# Minibinder design against a helix-turn-helix regulator

The target is a helix-turn-helix transcriptional regulator from Monoglobus pectinilyticus, or possibly one domain of it.

Target sequence: MKGLCLVMFDYETFRINLKLSRKKLKITQEDIANSIDVSVKTISRIENSEIEPNLPTVIGILNYLNCSVEQFMTKTDDYERKTIINKINDYIDQLSEDEKNMLMKMLQEYNKGVD

Starting minibinder sequence: DDDDDEKIIIEKLKSILKQAKDLYKTAEKNPDSLEENMLILASLFSKLIILWFDYASKNKVNPEIIELFEAAMKEAIAVVRLFVKIEKSQ

Co-folded model of the target and the binder:
Amino acid sequence: MKGLCLVMFDYETFRINLKLSRKKLKITQEDIANSIDVSVKTISRIENSEIEPNLPTVIGILNYLNCSVEQFMTKTDDYERKTIINKINDYIDQLSEDEKNMLMKMLQEYNKGVD
Amino acid sequence: DDDDDEKIIIEKLKSILKQAKDLYKTAEKNPDSLEENMLILASLFSKLIILWFDYASKNKVNPEIIELFEAAMKEAIAVVRLFVKIEKSQ
């Protein structure tokens, strides 16, 4: 799901929407953690930008909240922000498959060095 | 109330744009250094994306910031296209 367009995965938007959705639904970090079998500290660290969630955790959170990736990656209250994010997608969509593969390769190498 | 924050964002975007333009020239002249130049571009992409989402979290839209972001993104993409050309020639 997320491996095709790493540059466009917005962990900050995901984090904000996770916190907002949790508070709107009046559920706790513990409720989410228990549902997807991770520690409460893991949910807290994701919401506080201390770690990035892995793909199984993202899918588990979205399933628990009954949300799609599109819903969590869209800033619902700001049309201009949504338009700006769509511009980024437009730039990536214009790339050929070879160009997308290059982008993915360089980001993968960079992440190895950061860890 | 945060004109200073926008000035900082503008300075960072101008720096990223300049570095992407310089990287394009460096990569053209030094095709054998592709892997090193790929890491530099990945760093610039990461900074650009982080800065953009930080800005998007604010409740303001400044046309100069949008134009600089678009320019920096276009230049970074031009470097990606150059890397593909270099890789195919090797």
């Amino acid at each position: 799901m997320k491996g095709l367009c790493l540059v466009m995965f917005d962990y900050e938007t995901f984090r904000i929407n996770l916190k907002l959705s949790r508070k709107k639904l009046k559920i706790t970090q513990e409720d989410i953690a228990n549902s997807i079998d991770v520690s409460v500290k893991t949910i807290s660290r994701i919401e506080n930008s201390e770690i990035e969630p892995n793909l199984p955790t993202v899918i588990g959170i979205l399933n628990y909240l009954n949300c799609s990736v599109e819903q969590f990656m869209t800033k619902t209250d700001d049309y201009e922000r949504k338009t700006i994010i769509n511009k980024i997608n437009d730039y990536i969509d214009q790339l050929s498959e070879d160009e997308k593969n290059m982008l993915m390769k360089m980001l993968q190498e960079y992440n190895k060095g950061v860890d | 109330d945060d004109d200073d924050d926008e000035k900082i964002i503008i300075e960072k975007l101008k720096s990223i744009l300049k570095q992407a333009k310089d990287l394009y020239k460096t990569a053209e002249k030094n095709p054998d250094s592709l892997e090193e130049n790929m890491l530099i571009l990945a760093s610039l992409f990461s900074k650009l994306i982080i800065l953009w989402f930080d800005y998007a979290s604010k409740n303001k839209v400044n046309p100069e910031i949008i134009e600089l972001f678009e320019a920096a993104m276009k230049e970074a993409i031009a470097v990606v296209r150059l890397f593909v050309k270099i890789e195919k020639s090797q």

All structures and binding effects described here are computed predictions that experiments would have to confirm.

## Trial 1

Changing alanine 42 to serine, in the binder's second helix, gave a predicted loss against the starting design. Ala42 had packed against the target's Met106, Leu107 and Tyr110, and the variant could not be placed reliably on the target. A hydroxyl is probably costly to bury among such nonpolar neighbors. The starting design remained the template, the best design so far and the basis for the next trial.

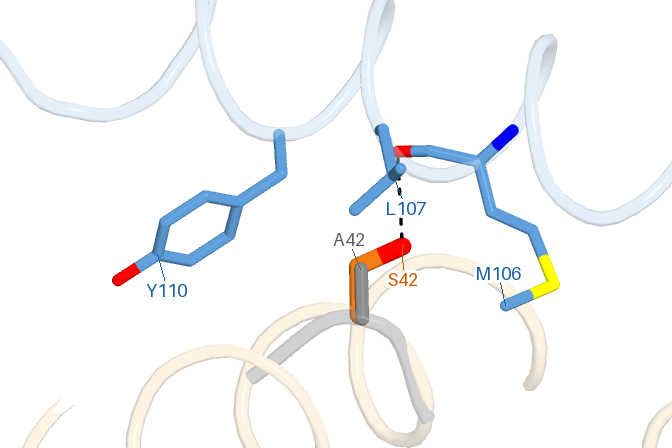
Alanine 42 to serine beside target Met106, Leu107 and Tyr110, with the old side chain gray, the new one orange and target residues blue. Throughout, dashed lines are the polar contacts of just the one model drawn; a bond that most other predictions lack is treated as absent in the text.

## Trial 2

Phenylalanine 45 to tyrosine in helix 2, combined with arginine 81 to aspartate in helix 3, ranked worse than the template. Phe45 had rested on the target's Leu103, while the binder's Arg81 had formed a salt bridge with target Glu99. No dependable complex emerged. Either a hydroxyl in a hydrophobic site or a negative charge facing Glu99 could have been responsible.

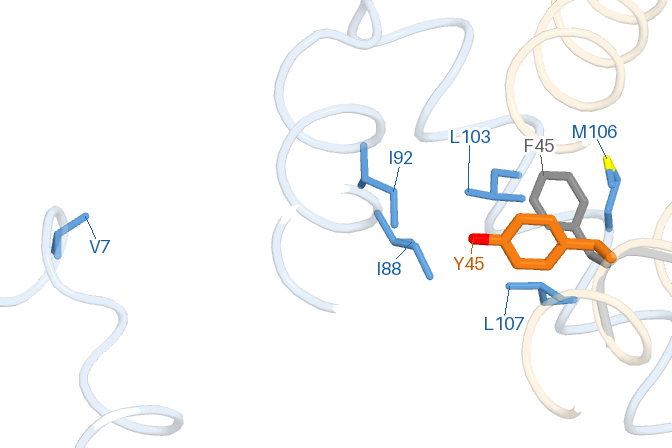
Phenylalanine 45 to tyrosine among target Ile88, Ile92, Leu103, Met106 and Leu107.

## Trial 3

Computed binding went down with phenylalanine 45 to serine, serine 57 to aspartate and phenylalanine 69 to methionine. The binding mode became uncertain. In the template, Ser57 at the far end of helix 2 only grazed target Arg81, and Phe69 in helix 3 had no consistent partner. That made removal of the Phe45 ring from target Leu103 the likeliest cause, although it was not tested alone.

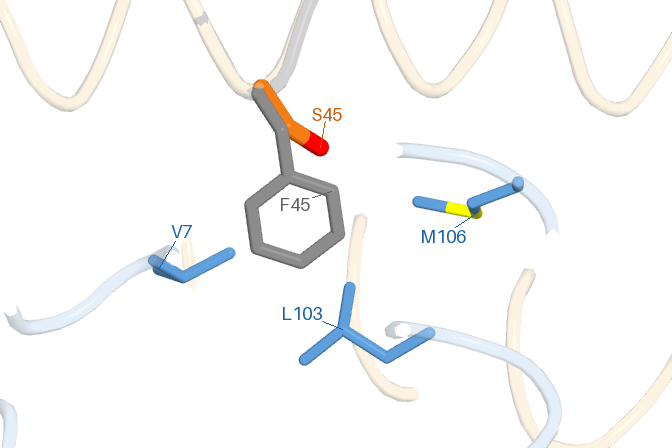
Phenylalanine 45 to serine, overlaid on the earlier pose, near target Val7, Leu103 and Met106.

## Trial 4

A variant carrying serine 43 to threonine, alanine 56 to glycine and arginine 81 to phenylalanine scored below the template. In helix 2, Ser43 had touched target Tyr110, and Ala56 had met the target's Arg81 through packing and a backbone hydrogen bond. The model found no convincing placement for the variant. Glycine may have weakened the helix, and phenylalanine could not replace the salt bridge to target Glu99.

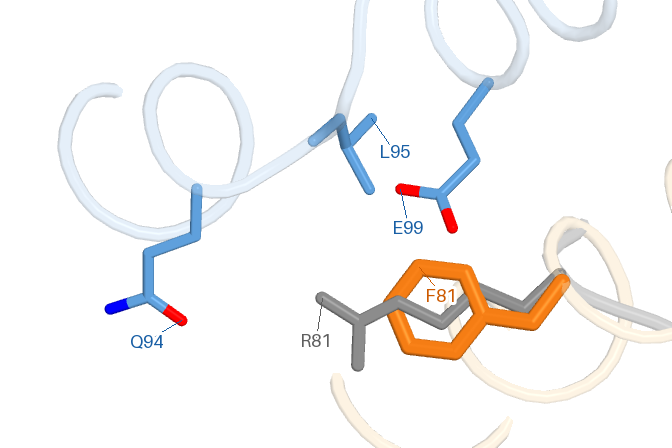
Binder arginine 81 to phenylalanine, overlaid on the earlier pose, near target Gln94, Leu95 and Glu99.

## Trial 5

Methionine 38 to glutamine and valine 84 to tyrosine together produced a predicted gain. In helix 3, Tyr84 kept valine's packing against target Asp98, Glu99 and Met102 and added a hydrogen bond to Asp98. Tyrosine plausibly suited this mixed surface by offering both a ring and a polar tip. In helix 2, Gln38 retained methionine's contact with target Met106 but left Met102 and Lys105.

Nearby, the binder's Val80 moved from target Glu99 and Met102 to Leu95, and its Arg81 gained a hydrogen bond to the backbone of target Gln94. Neither substitution could be credited separately, and both entered the template.

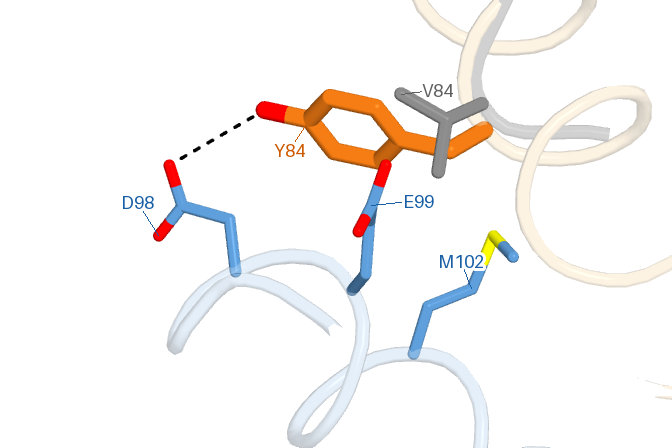
Valine 84 to tyrosine beside target Asp98, Glu99 and Met102, with the old binder overlaid on the new pose.

## Trial 6

Tryptophan 52 to methionine, in helix 2, was computed to be favorable. Tryptophan had contacted target Ile84 and Ile88, whereas methionine reached only Ile84. The binder shifted, however, bringing its Phe53 and Phe69 onto Ile84 and its Ala56 onto target Glu80. A slimmer, more flexible side chain may have let the surrounding residues settle against the target. This variant became the template.

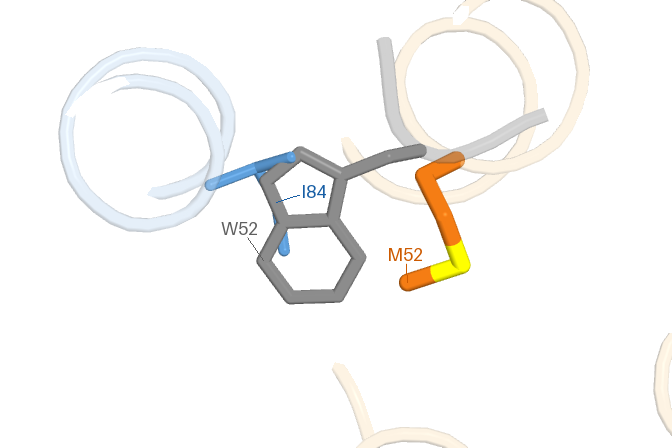
Tryptophan 52 to methionine beside target Ile84, with the old binder overlaid on the new pose.

## Trial 7

A predicted loss followed isoleucine 49 to threonine, serine 57 to aspartate and isoleucine 77 to leucine. In helix 2, Thr49 gave up isoleucine's packing on target Ile88, while Asp57 gained a salt bridge with target Arg81. Leu77 in helix 3 preserved the contacts with target Tyr91 and Leu95, and the binder's Ala56 left target Glu80. The lost hydrophobic packing may have outweighed the new charge pair.

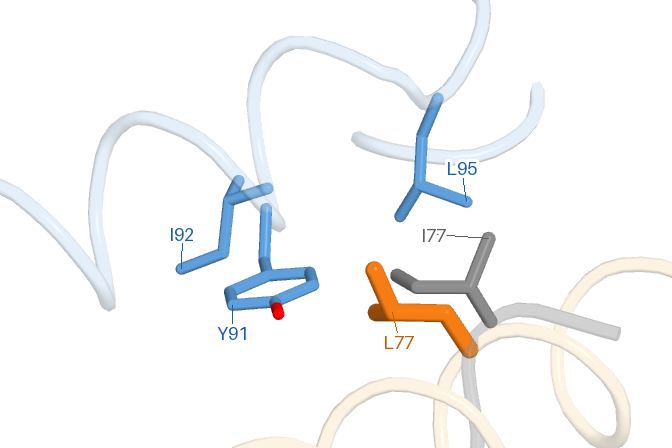
Isoleucine 77 to leucine beside target Tyr91, Ile92 and Leu95.

## Trial 8

With glutamate 70 to glutamine in helix 3, computed binding went down sharply. Glu70 had formed a salt bridge with target Lys87 and had both packed against and hydrogen-bonded to target Tyr91. Neutral Gln70 touched Lys87 without the salt bridge and made a backbone hydrogen bond with Tyr91.

The binder also moved, separating its Phe53 from target Ile84 and Ile85, and new backbone hydrogen bonds with target Arg81 did not compensate. Since the two side chains are similar in shape, the negative charge probably helped hold the binder in position.

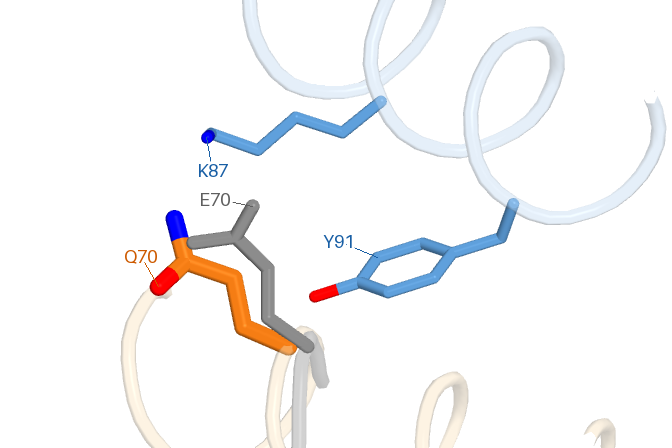
Glutamate 70 to glutamine beside target Lys87 and Tyr91, with the old binder overlaid on the new pose.

## Trial 9

Phenylalanine 53 to leucine and phenylalanine 83 to leucine left computed binding essentially unchanged. In helix 2, Leu53 kept target Ile84 and Ile85 but no longer reached Ile88, and the binder's Ser57 settled against target Arg81. In helix 3, Leu83 only brushed target Met102, where the ring had covered both Met102 and Met106. The smaller side chains were either tolerated or offset each other, and the template was kept.

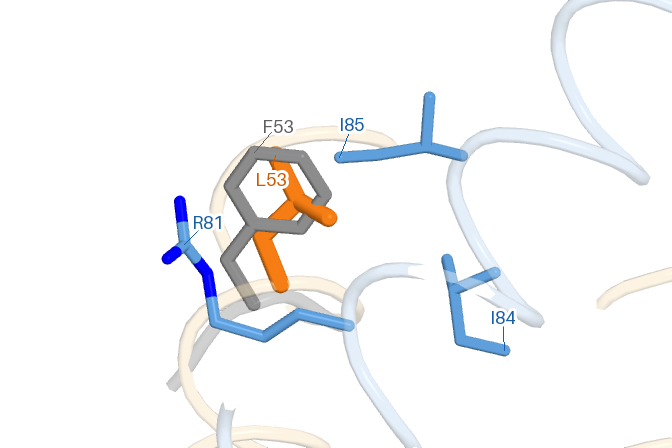
Phenylalanine 53 to leucine near target Arg81, Ile84 and Ile85, with the old binder overlaid on the new pose.

## Trial 10

The combination of aspartate 54 to valine, alanine 56 to asparagine and arginine 81 to asparagine ranked far worse. Position 54 in helix 2 had no lasting target contact in either form. Asn56 stayed on target Arg81 and added a backbone hydrogen bond there, but left target Glu80. The binder's Asn81 bonded to target Glu99 instead of the Gln94 backbone.

The complex rearranged, and despite some new packing elsewhere, the binder's Phe53 came away from target Ile84 and Ile85. The new hydrogen bonds apparently did not make up for the altered fit.

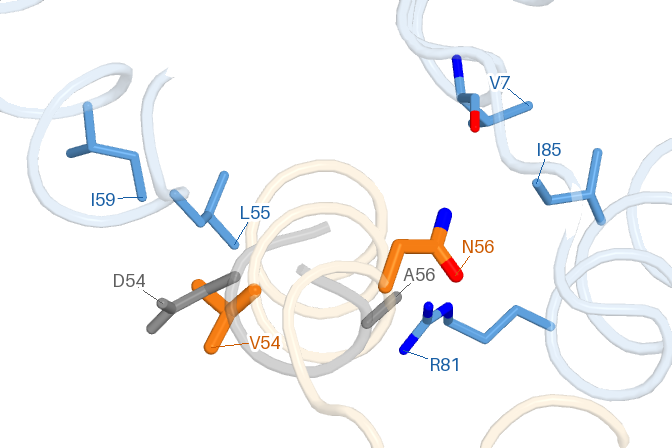
Alanine 56 to asparagine and aspartate 54 to valine near target Val7, Leu55, Ile59, Arg81 and Ile85, with the old binder overlaid on the new pose.

## Trial 11

Leucine 41 to glutamate with phenylalanine 83 to leucine was computed to be unfavorable. Glu41 in helix 2 still lay against target Met106, while Leu83 again lost Met106 and scarcely reached Met102. The binder shifted, and its Phe53 and Phe69 left target Ile84. Because Leu83 had also appeared in a neutral trial, suspicion fell on the charge placed against a methionine, perhaps aggravated by the missing ring.

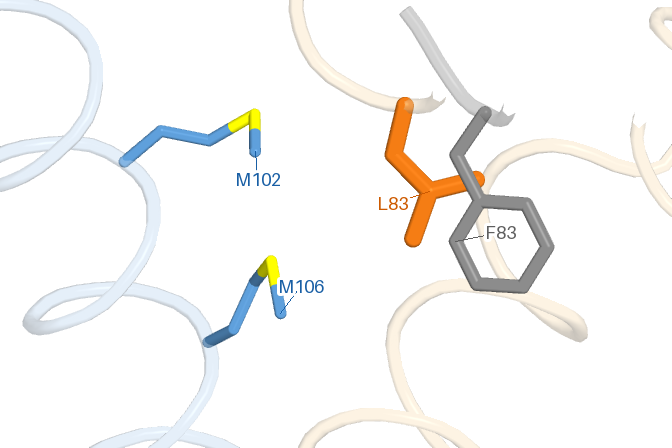
Phenylalanine 83 to leucine beside target Met102 and Met106.

## Trial 12

Shortening glutamate 70 to aspartate scored about level with the template, which was retained. Asp70 preserved the salt bridge to target Lys87 and the packing and hydrogen bonding with Tyr91, and added a backbone hydrogen bond with that tyrosine. Set beside the glutamine result, this suggested that charge mattered more than length at this position.

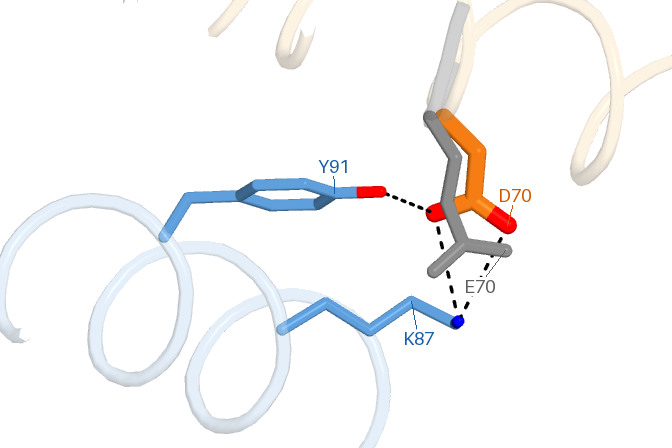
Glutamate 70 to aspartate beside target Lys87 and Tyr91.

## Trial 13

Phenylalanine 45 to aspartate and aspartate 54 to valine, both in helix 2, brought a large predicted loss. Phe45 had been packing against target Ile92 and Leu103, and the variant had no credible bound arrangement. Burying a carboxylate there was the probable problem. Still, Val54 had now appeared in both this large loss and that of trial 10, so an indirect effect from it remained possible.

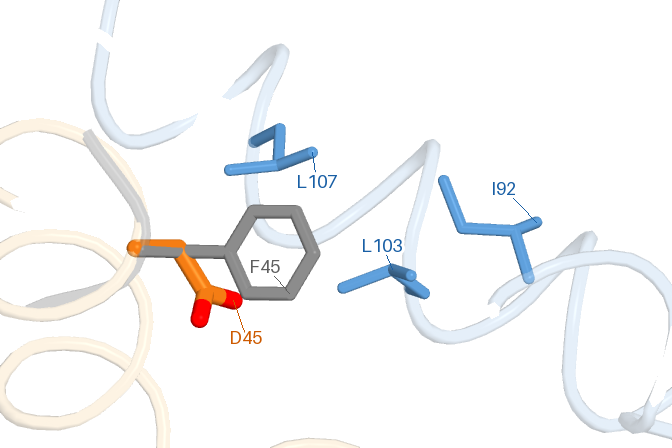
Phenylalanine 45 to aspartate, overlaid on the earlier pose, among target Ile92, Leu103 and Leu107.

## Trial 14

Computed binding went up with phenylalanine 53 to leucine, isoleucine 66 to methionine and lysine 74 to glutamine. Leu53 again held target Ile84 and Ile85 while releasing Ile88. In helix 3, Met66 kept isoleucine's contact with target Lys87 and also reached Ile84, and Gln74 packed on target Tyr91 as lysine had. The binder's loop residue Val61 gained a backbone hydrogen bond with target Glu80.

Methionine's longer reach may have improved the packing around Ile84, but the individual contributions were not separated. All three substitutions were carried into the template.

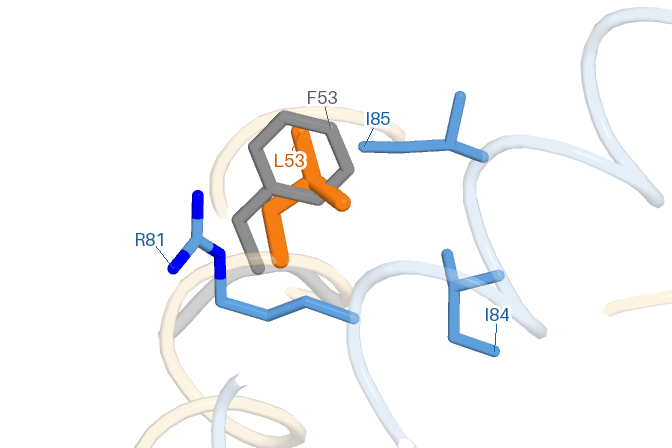
Phenylalanine 53 to leucine near target Arg81, Ile84 and Ile85, with the old binder overlaid on the new pose.

## Trial 15

Serine 43 to glycine and valine 80 to isoleucine made no appreciable difference to predicted binding. Gly43 in helix 2 nearly lost touch with target Tyr110. Ile80 in helix 3 retained target Leu95 and Leu103 but not Glu99. The binder's Ala56 also left target Arg81, and its own Arg81 left target Leu95. These contacts may have been peripheral, and the template stayed as it was.

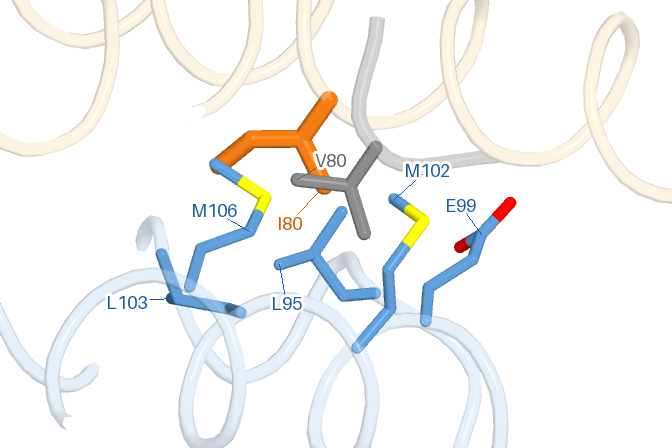
Valine 80 to isoleucine among target Leu95, Glu99, Met102, Leu103 and Met106.

## Trial 16

On its own, serine 57 to aspartate ranked about the same as the template and was not adopted. Where serine had packed against target Arg81, aspartate formed a salt bridge, but it also came close to the like-charged target Asp77. The binder's Leu53 traded target Ile85 for Arg81, and its Ala56 lost Arg81. Attraction, repulsion and repacking may have roughly cancelled.

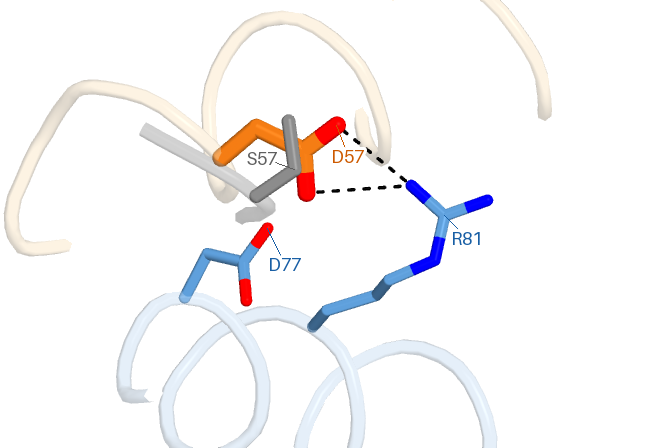
Serine 57 to aspartate beside target Asp77 and Arg81.

## The final design and the target's preferences

The best design came from trial 14 and carried Gln38, Met52, Leu53, Met66, Gln74 and Tyr84. It showed a large predicted gain over the start, with a confidently modelled interface.

Final sequence: DDDDDEKIIIEKLKSILKQAKDLYKTAEKNPDSLEENQLILASLFSKLIILMLDYASKNKVNPEIMELFEAAMQEAIAVVRLFYKIEKSQ

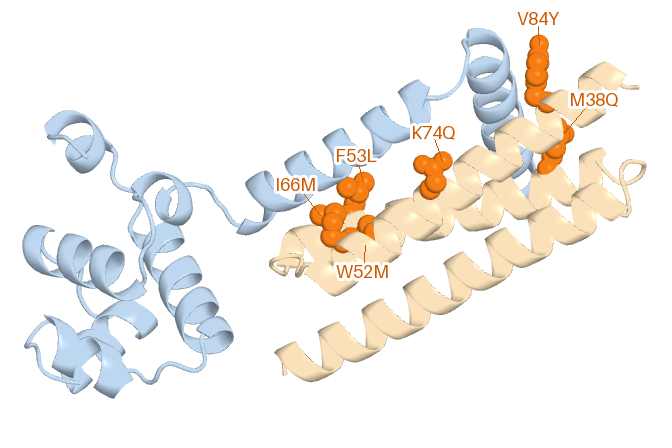
The final complex, with the target pale blue, the binder pale orange and side chains that differ from the start as orange spheres.

The predictions favored nonpolar side chains from binder helices 2 and 3 along the target's hydrophobic stretch from Ile84 to Tyr110. In the binder, that meant small Ala42 against target Met106, Leu107 and Tyr110, Phe45 against Ile92, Leu103 and Leu107, Ile49 against Ile88, and Leu41 against Met106. Around target Ile84, methionine was preferred to tryptophan at binder position 52, and Leu53 and Met66 belonged to a favorable combination. Binder Met73, Ile77 and Val80 covered the region around target Tyr91 and Leu95.

Among polar contacts, the clearest computed preference was for an acidic residue at binder position 70, facing target Lys87. Binder Tyr84, bonded to target Asp98, was favored together with Gln38, whereas a salt bridge from position 57 brought no net benefit.

The predictions argued most directly against serine at binder position 42 and against neutralizing position 70. Polar replacements at 41, 45 and 49, and changes to the binder's Asp54, Ala56 or Arg81, also accompanied predicted losses, though always alongside other substitutions.